Biochemist: The target is protein-L-isoaspartate O-methyltransferase, a bacterial enzyme that helps repair damaged proteins.
Target sequence: MEYSESIFKALREQLVLDELQSQGINNQNVLDAMLKVPRQEFVPEQEKHLAYINTALPIGYAQTISQPFIVATMTQAANLDKDSKVLEIGTGSGYQAAILGSICKEVYSIEVVEPLAKQAIQILEKLGYNNIHIRVGDGYYGWKEKAPFDAVIVTAVISKVPEPLLLQLKIGGKLIIPIGEEYGDQELFAITKTNKGYKTTYLMPVKFVPFT
Starting binder, a 69-residue minibinder: NQEIRDLIAETRYLIGVVKRVLAEAQRQLKAAPKGDKRAIEAIKRKIEATKQMIGMLKRLVARLERQLQ

Predicted structure:
């Protein structure tokens, strides 16, 4: 069963209207990126027809492409624009990176699973992104050489906030991160760097794969 | 308007196809060897995903029909 590009476009538009805008996603940069980025290109062939169901999907290597609403929520919370420099921890399929790359000046993304990183690089190059930089490595330590960042977005759950990621934020920058345990409750937070320290804002309950 | 009508027709055709896929997956679940837990769970996920897909396609038809008015 193969959907036409017209069907994919219509389903993408419906997703944005019914699952994002109606559910509190009101940042126009985020809505425009979600309308533009072809999510079906970031899922395995056998999953493409499900690309616009508002759910996470398997992408191999025990990883998932995040639910569209979660991607939009995290991107909106980071408060990004065309001048922003952002770090993503957990490239995965490359979908979140593509959303960020449609909004931001520069995207830096780290993936520990080398075959996933290589696949994401190929997809992003094919789609014409030239502002997304992917490295294979341990995301715990961030990307010092490119710091500071306007935001850091973590797409895997961890029990404690990695201190290096906080240190690599600009003043006013935000770390968007799920905290919890793999088989326990997980909560999504925005942690803002201030002149005097950090301010934590709770966003919502979530379910992510572990930060390995 | 003709593009919208064509898209409605394509979407209605796909609903029919996907409903037959659902029915076949439901038959496969009934016929599955009861000891094969991985196969049973995979079929159950396919059924749930297929039901969600039908719902999405039906909503798309309704939206497109409103655009014709």
């Amino acid at each position: 069963m193969e959907y036409s590009e017209s069907i994919f476009k219509a389903l993408r538009e419906q997703l944005v209207l019914d699952e994002l805008q109606s559910q509190g996603i009101n940042n126009q940069n985020v809505l425009d990126a979600m309308l533009k980025v072809p999510r079906q290109e970031f899922v395995p062939e056998q999953e493409k027809h499900l690309a616009y169901i508002n759910t996470a999907l398997p992408i191999g290597y025990a990883q998932t492409i995040s639910q569209p609403f979660i991607v939009a929520t995290m991107t909106q919370a980071a408060n990004l624009d065309k001048d922003s420099k952002v770090l993503e921890i957990g490239t995965g399929s490359g979908y979140q990176a593509a959303i960020l790359g449609s909004i931001c000046k520069e995207v830096y993304s780290i993936e520990v699973v080398e075959p996933l990183a290589k696949q994401a690089i190929q997809i992003l190059e094919k789609l014409g992104y030239n502002n997304i930089h992917i490295r294979v490595g341990d995301g715990y330590y961030g990307w010092k050489e490119k710091a500071p960042f306007d935001a850091v977005i973590v797409t895997a759950v961890i029990s404690k906030v990695p201190e290096p990621l906080l240190l690599q934020l600009k003043i006013g920058g935000k770390l968007i991160i799920p905290i919890g345990e793999e088989y326990g409750d997980q909560e999504l937070f925005a942690i803002t760097k201030t002149n005097k320290g950090y301010k934590t804002t709770y966003l919502m309950p979530v379910k992510f794969v572990p930060f390995t | 308007n003709q593009e919208i009508r064509d898209l409605i027709a394509e979407t209605r055709y796909l609903i029919g196809v996907v409903k037959r896929v659902l029915a076949e997956a439901q038959r496969q679940l009934k016929a599955a060897p009861k000891g094969d837990k991985r196969a049973i769970e995979a079929i159950k996920r396919k059924i749930e995903a297929t039901k969600q897909m039908i719902g999405m396609l039906k909503r798309l038809v309704a939206r497109l029909e409103r655009q014709l008015q």
Every structure here, and every call of better or worse, is inferred from computed models; nothing has been measured. The first edit is T11V, in the binder's helix 1. T11 only just reaches the target's I7. Is the effect of T11V on affinity positive, negative, or null?

Structural biologist: Null, by the prediction. V11 now packs against the target's I7, but the parent stays as it was. Valine is about threonine's size and merely swaps a hydroxyl for a methyl, so the gain in greasy contact is probably too small to matter.

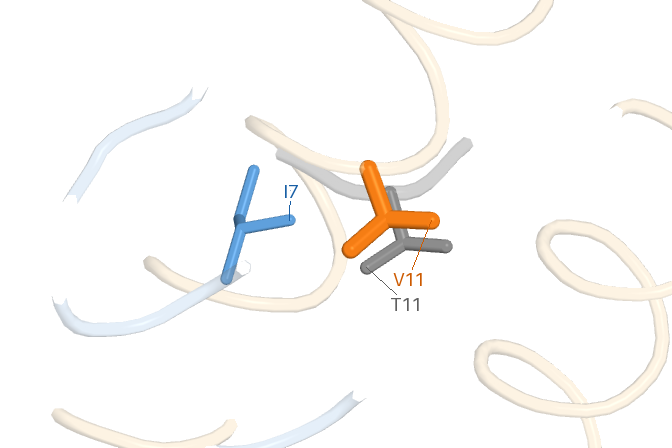
T11V in close-up, with the old side chain in gray, the new one in orange and the target's I7 in blue. Dashes in these pictures mark polar contacts in a single prediction; the text follows the consensus of the predictions, so the two can differ.

Biochemist: Next, L7R, also in helix 1. L7 packs on the target's S6 and I7. Would the L7R variant bind the target better or worse than the parent?

Structural biologist: Far worse, as modelled, so L7 stays. R7 makes a hydrogen bond to the target's S6 but no longer packs on I7, and the binder's L60, over on helix 2, loses its contact with L11. Probably a charged side chain is a poor stand-in for leucine beside a greasy residue like I7.

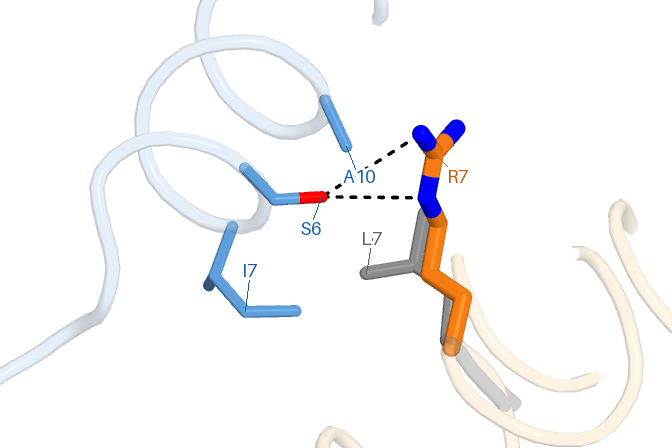
L7R in close-up, with the target's S6, I7 and A10.

Biochemist: Now L60Y, in helix 2. L60 packs on the target's A10 and L11, and its backbone hydrogen-bonds to Q14. Is binding better after L60Y, or not?

Structural biologist: Not; the prediction is much worse, and the edit is dropped. Y60 keeps only A10. The binder's M56 picks up L11 and Q14, yet L7 loses both S6 and I7. My inference is that the tyrosine ring is too bulky for this spot, at the expense of contacts on the other helix.

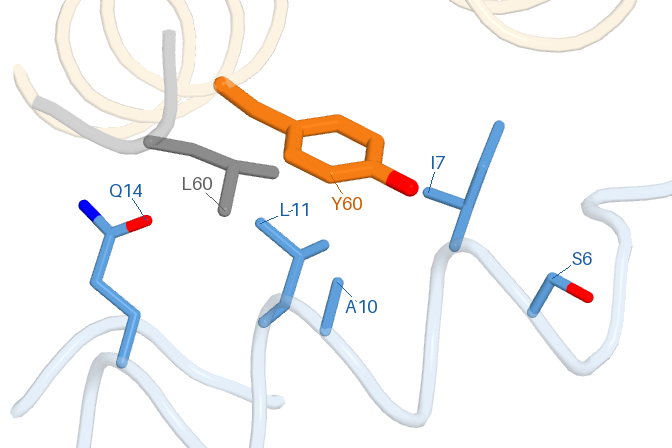
L60Y in close-up, with the target's S6, I7, A10, L11 and Q14.

Biochemist: The next round joins two edits, L7Y/L60M. In the parent, L7 covers the target's S6 and I7, while L60 covers A10 and L11 and has that backbone bond to Q14. Suppose L7Y/L60M were present. Would this binder become a poorer binder of the target?

Structural biologist: Yes, a far poorer one, according to the models, and neither edit is kept. Y7 still meets S6 but gives up I7. M60 holds on to A10 and L11 but not the bond to Q14, and the binder's M56 gains Q14. The lost I7 contact may be part of the reason, though the pair can't tell us which edit does the harm.

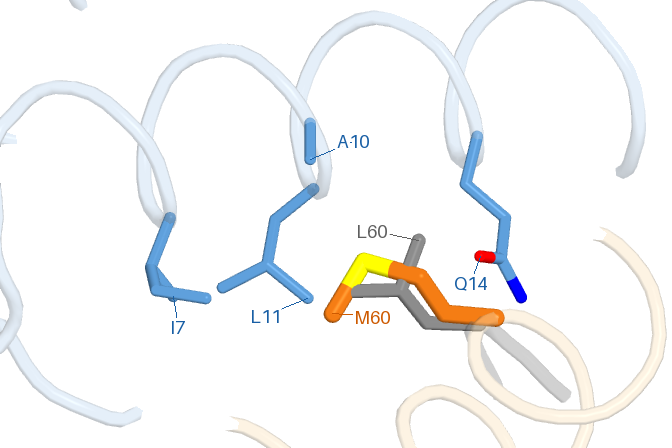
L60M in close-up, with the target's I7, A10, L11 and Q14.

Biochemist: Back to position 11, this time with T11W. T11 is the residue that only just reaches the target's I7. Is the effect of T11W positive, negative, or null?

Structural biologist: Strongly negative, as predicted, so T11 remains. The model gives no dependable placement for W11, which leaves no contacts to interpret. Size is the likely problem: valine, close to threonine in bulk, was tolerated here, and tryptophan is far larger.

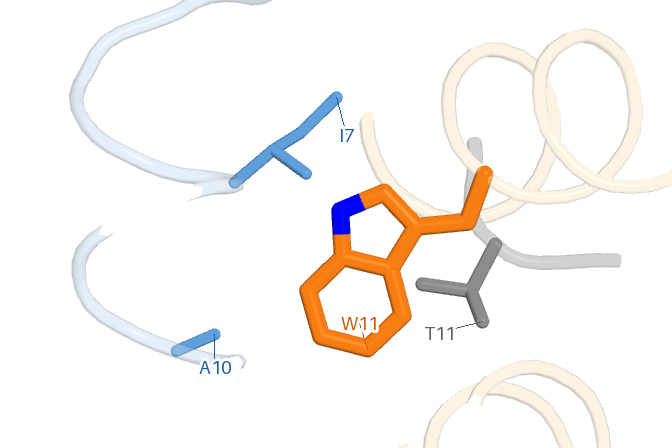
T11W in close-up, with the target's I7 and A10.

Biochemist: Another pair, both in helix 2: A49V/L60V. A49 packs on the target's L50; L60 packs on A10 and L11, with its backbone bonded to Q14. Would the A49V/L60V variant bind better or worse than the parent?

Structural biologist: Better, by the prediction. Both edits are carried forward, and this is the new parent. V49 still packs on the target's L50. V60 packs on A10 and Q14, without the backbone bond. The binder's M56 now reaches L11, Q14 and L15, though it loses I53 and its own backbone bond to Q14. Perhaps the smaller valine at 60 leaves M56 more room, but the two edits were never separated.

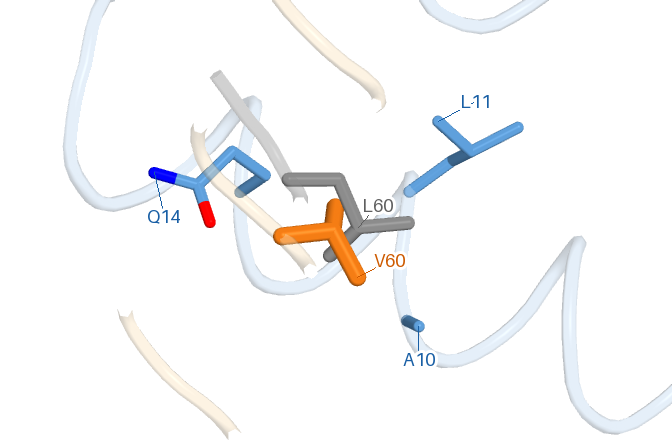
L60V in close-up, with the target's A10, L11 and Q14.

Biochemist: From that new parent, L14M/M56N. L14, in helix 1, packs on the target's Y3 and I7. M56, in helix 2, packs on L11, Q14, L15 and Y52. Is binding better after L14M/M56N, or not?

Structural biologist: Not better; the predicted affinity is about unchanged, and the parent stands. M14 keeps Y3 and I7 and adds M1. N56 has only loose contact with L11, Q14, Y52 and I53. Elsewhere in the binder, M53 gains M1 and H49, L57 gains L11, and R59 loses its packing on D18. The gains may offset what the shorter, polar asparagine gives up.

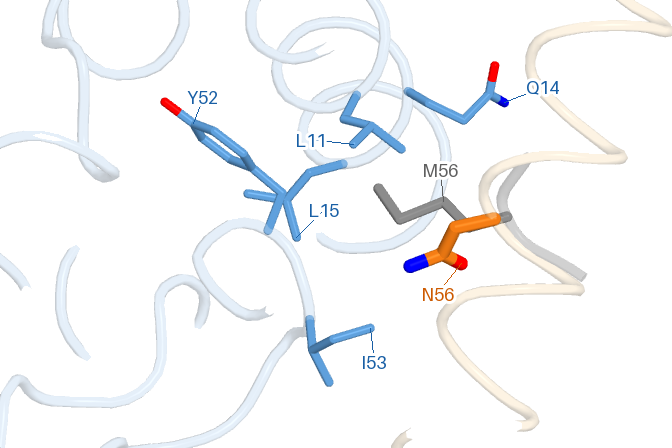
M56N in close-up, with the target's L11, Q14, L15, Y52 and I53.

Biochemist: Now M53I/L57V, both in helix 2. M53 packs on the target's L50 and I53, and L57 lies just within reach of L11. Suppose M53I/L57V were present. Would this binder become a poorer binder?

Structural biologist: Yes, a much poorer one in the modelling, so both edits are dropped. The contacts don't explain it. I53 on the binder still packs on the target's L50 and I53, V57 sits as loosely by L11 as leucine did, and T11 even gains I7. Nor can the pair show which edit is responsible.

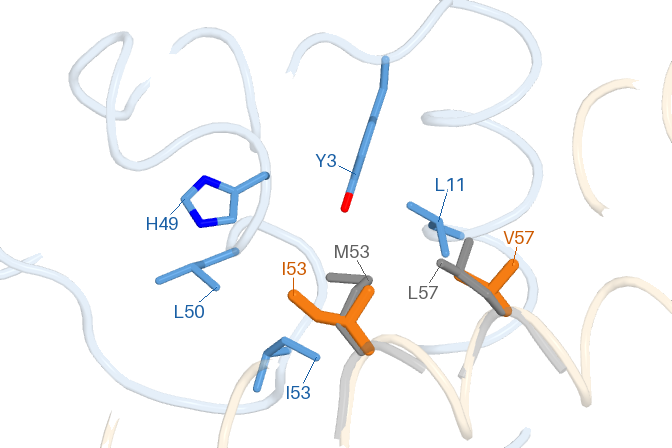
M53I/L57V in close-up, with the target's Y3, L11, H49, L50 and I53.

Biochemist: On to R63E, near the end of helix 2. R63 is busy: its side chain hydrogen-bonds to the backbone of the target's A10 and to Q14, forms a salt bridge with E13, and packs on L17. Is the effect of R63E on affinity positive, negative, or null?

Structural biologist: Negative, and by a wide margin in the prediction; R63 is retained. E63 is left with faint contact to Q14 and L17, while the binder's V60 gains L11. The likely reason is charge: a glutamate facing the target's E13 replaces an attraction with a repulsion.

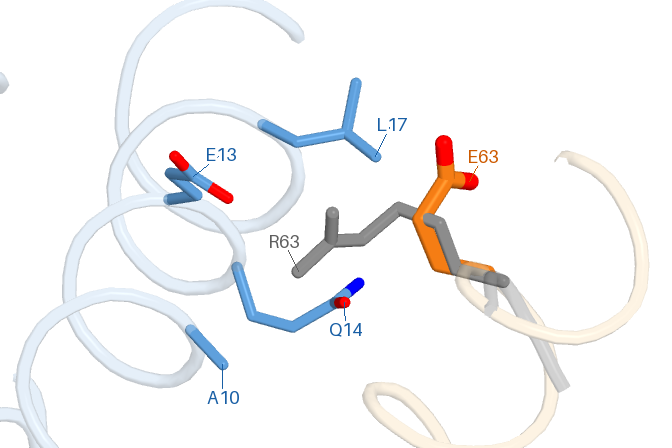
R63E in close-up, with the target's A10, E13, Q14 and L17.

Biochemist: Then the same position with a neutral residue, R63N. The arginine's partners are again the target's A10, E13, Q14 and L17. Would the R63N variant bind better or worse than the parent?

Structural biologist: Far worse, as computed, and the arginine stays. N63 only grazes Q14, and the binder's R59 loses its packing on D18. Asparagine brings no repulsion, so losing arginine's positive charge and reach is probably costly in itself.

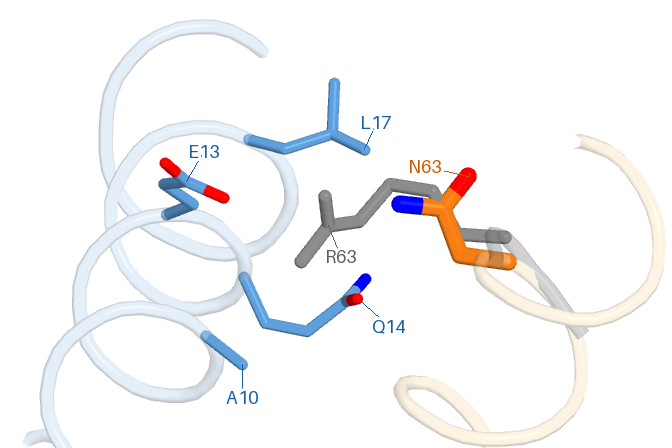
R63N in close-up, with the target's A10, E13, Q14 and L17.

Biochemist: One helical turn back is R59, which packs on the target's Q14 and D18 and forms a salt bridge with D18. The edit is R59E. Is binding better after it, or not?

Structural biologist: Not; it is predicted to be far worse, and R59 is kept. The model can't place E59 with confidence, so there are no new contacts to read. Charge again offers a plausible reason, since glutamate would repel the target's D18.

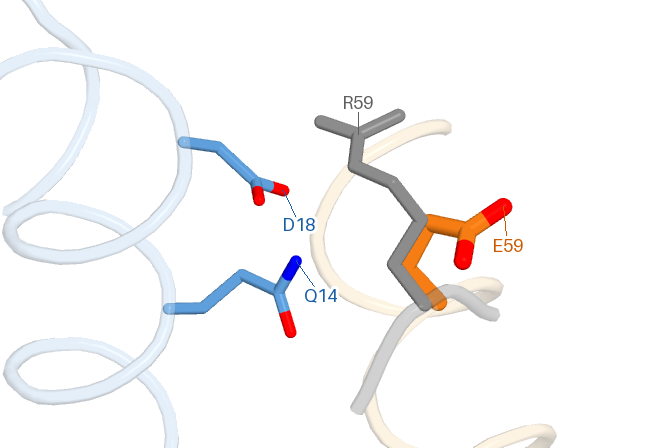
R59E in close-up, with the target's Q14 and D18.

Biochemist: Next, one edit on each helix: E10L/V60A. E10 hydrogen-bonds to the target's S4 and packs on I7. V60 packs on A10 and Q14. Suppose E10L/V60A were present. Would this binder become a poorer one?

Structural biologist: Yes, far poorer by the prediction, and the parent is unchanged. Neither L10 nor A60 gets a trustworthy position. Leucine can't replace glutamate's side-chain hydrogen bond to S4, which may contribute, but alanine also trims the greasy surface at 60, and the two effects can't be separated.

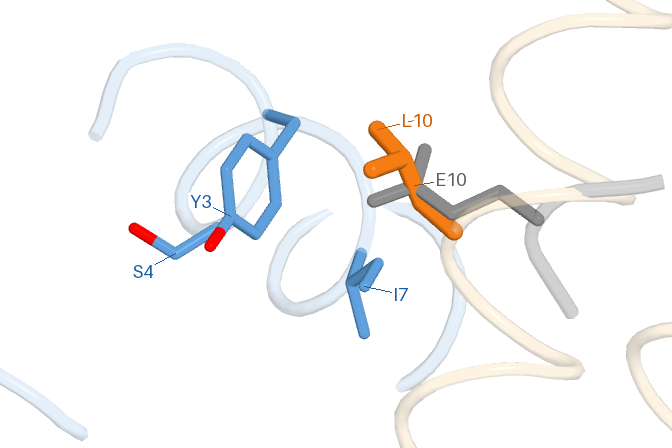
E10L in close-up, with the target's Y3, S4 and I7.

Biochemist: L57F/R59E brings the glutamate back with a larger neighbor. L57 sits loosely by the target's L11, and R59 has its salt bridge with D18. Is the effect of the pair positive, negative, or null?

Structural biologist: Strongly negative, as modelled, so neither edit is adopted. F57 does pack on the target's Y3 and L11, but E59 keeps only Q14 and has no contact with D18. The lost salt bridge is the likelier cause, given how R59E fared alone, though L57F has no test of its own.

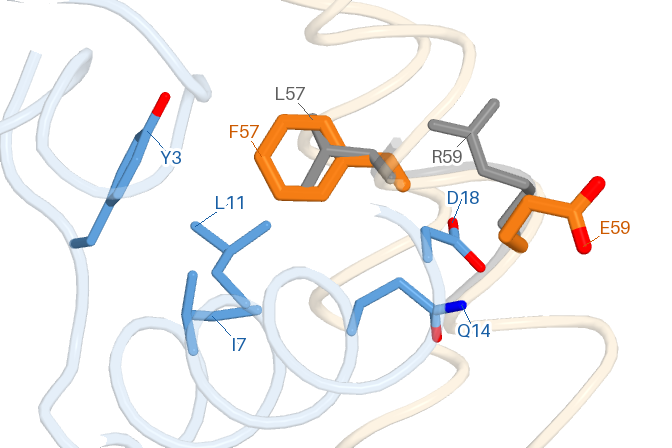
L57F/R59E in close-up, with the target's Y3, I7, L11, Q14 and D18.

Biochemist: Now V49A/L57I, which returns position 49 to its starting residue. V49 packs on the target's L50, and L57 is loosely placed by L11. Would V49A/L57I bind better or worse than the parent?

Structural biologist: Neither; the predicted affinity is about the same, and the parent keeps V49 and L57. The whole pose shifts. A49 now packs on the target's I53 and T55, while I57 stays loose by L11. Among the binder's other residues, E10 bonds to the backbone of S4, Y13 gains M1 and L14 gains L11, but V18 loses M1, Q52 loses I53 and M56 loses L11. These are modest changes in size between greasy residues, which may be why the balance holds.

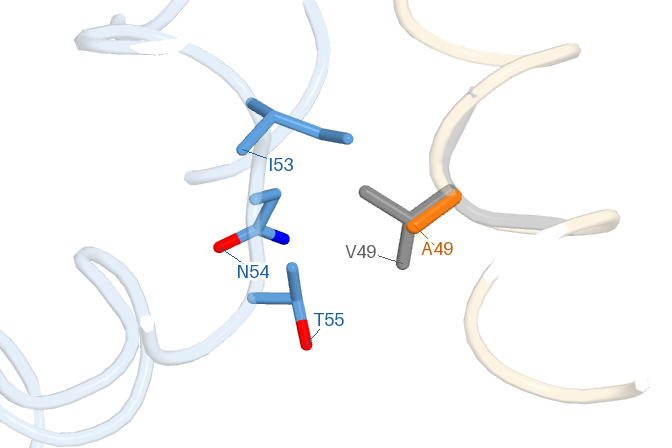
V49A in close-up, with the old binder laid onto the new pose and the target's I53, N54 and T55.

Biochemist: V21M/R63H next. V21, in helix 1, hardly contacts the target's M1. R63 holds A10, E13, Q14 and L17. Is binding better after V21M/R63H, or not?

Structural biologist: Not; the prediction is much worse, and both edits are dropped. M21 gains packing on the target's M1 and H49, but H63 has just a weak contact with Q14. Histidine is shorter than arginine and mostly uncharged at neutral pH, so the loss at 63 is the probable cause, although V21M isn't tested separately.

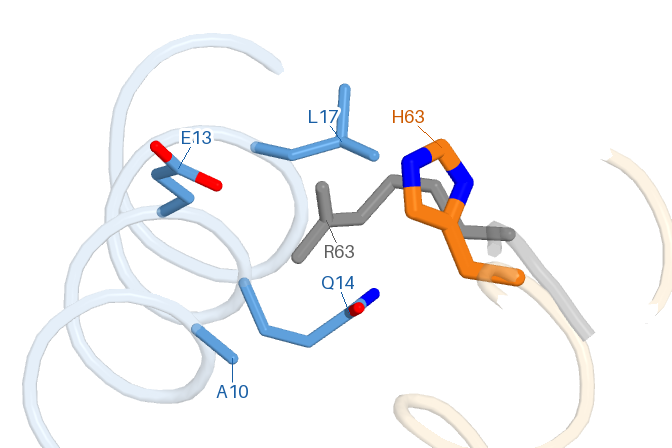
R63H in close-up, with the target's A10, E13, Q14 and L17.

Biochemist: Two tryptophans now, M56W/R63W. M56 packs on the target's L11, Q14, L15 and Y52, and R63 has its usual polar partners plus L17. Suppose M56W/R63W were present. Would this binder become a poorer one?

Structural biologist: Yes, far poorer in the computed ranking, and the parent stays. Neither tryptophan can be positioned reliably. W63 can't form arginine's salt bridge with the target's E13, which probably hurts, but the share owed to M56W is unknown.

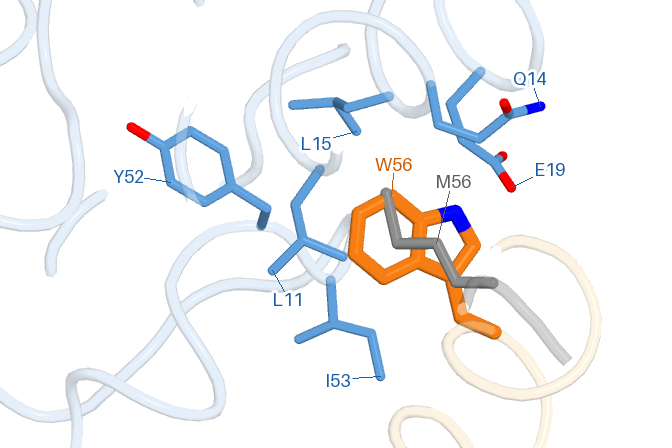
M56W in close-up, with the target's L11, Q14, L15, E19, Y52 and I53.

Biochemist: And M53Y, in the middle of helix 2, where M53 packs on the target's L50 and I53. Is its effect on affinity positive, negative, or null?

Structural biologist: Positive, by the prediction, so M53Y joins A49V and L60V in the new parent. Y53 keeps L50 and I53, adds Y52, and hydrogen-bonds through its side chain to the backbone of the target's H49. Also on the binder, E10 bonds to the backbone of S4 and packs on that residue, and L14 gains H49. Against that, V18 loses M1, V49 loses L50 and Q52 loses I53. Tyrosine probably helps by pairing an aromatic ring with a polar hydroxyl, which methionine lacks.

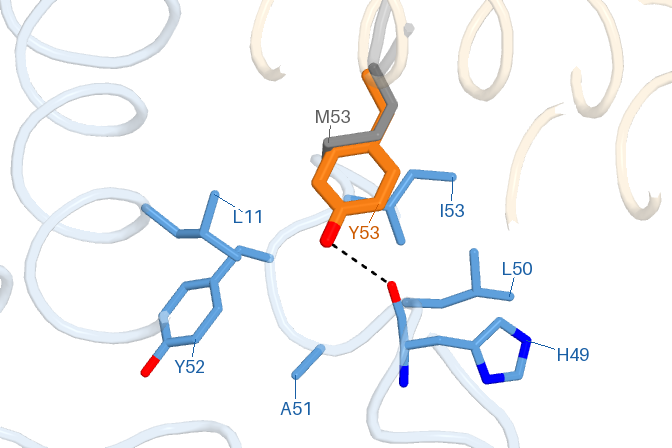
M53Y in close-up, with the old binder laid onto the new pose and the target's L11, H49, L50, A51, Y52 and I53.

Biochemist: So which design stands as the overall best?

Structural biologist: The one carrying A49V, L60V and M53Y, which is predicted to bind far better than the start.
Final binder: NQEIRDLIAETRYLIGVVKRVLAEAQRQLKAAPKGDKRAIEAIKRKIEVTKQYIGMLKRVVARLERQLQ

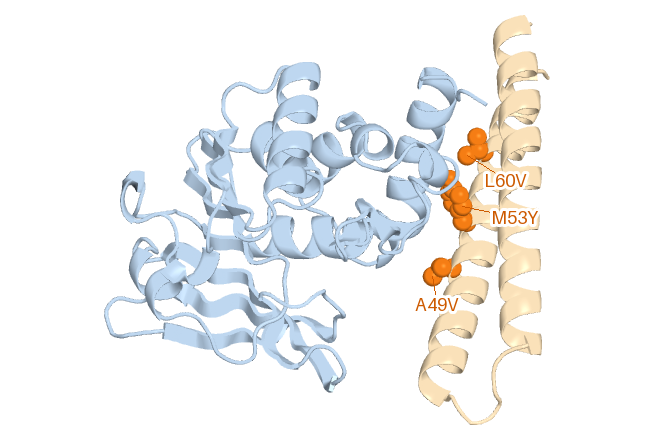
The whole final complex, with the target in pale blue, the binder in pale orange and the side chains that differ from the start as orange spheres.

Biochemist: What does this target want from a binder, then?

Structural biologist: The predictions favor arginines at 59 and 63, facing the target's acidic D18 and E13. Glutamate at either position is far worse, and no replacement for R63 holds up, although histidine and tryptophan were tried only alongside other edits.

On helix 1, they favor leucine at 7 against S6 and I7; arginine fails there, and tyrosine fails in a pair. Position 11 accepts valine but not bulky tryptophan. Glutamate at 10 looks worth keeping for S4, though its only test was coupled to V60A.

On helix 2, they favor tyrosine at 53, where it can both pack and hydrogen-bond around H49 to I53. At 60, valine belongs to an improved pair and tyrosine is too much; methionine and alanine appear only in failed pairs. Position 49 seems to take alanine or valine, and 56 may tolerate asparagine, but those readings also come from paired edits. Above all, avoid negative charge opposite D18 and E13, and avoid oversized side chains where the helices sit close to the target.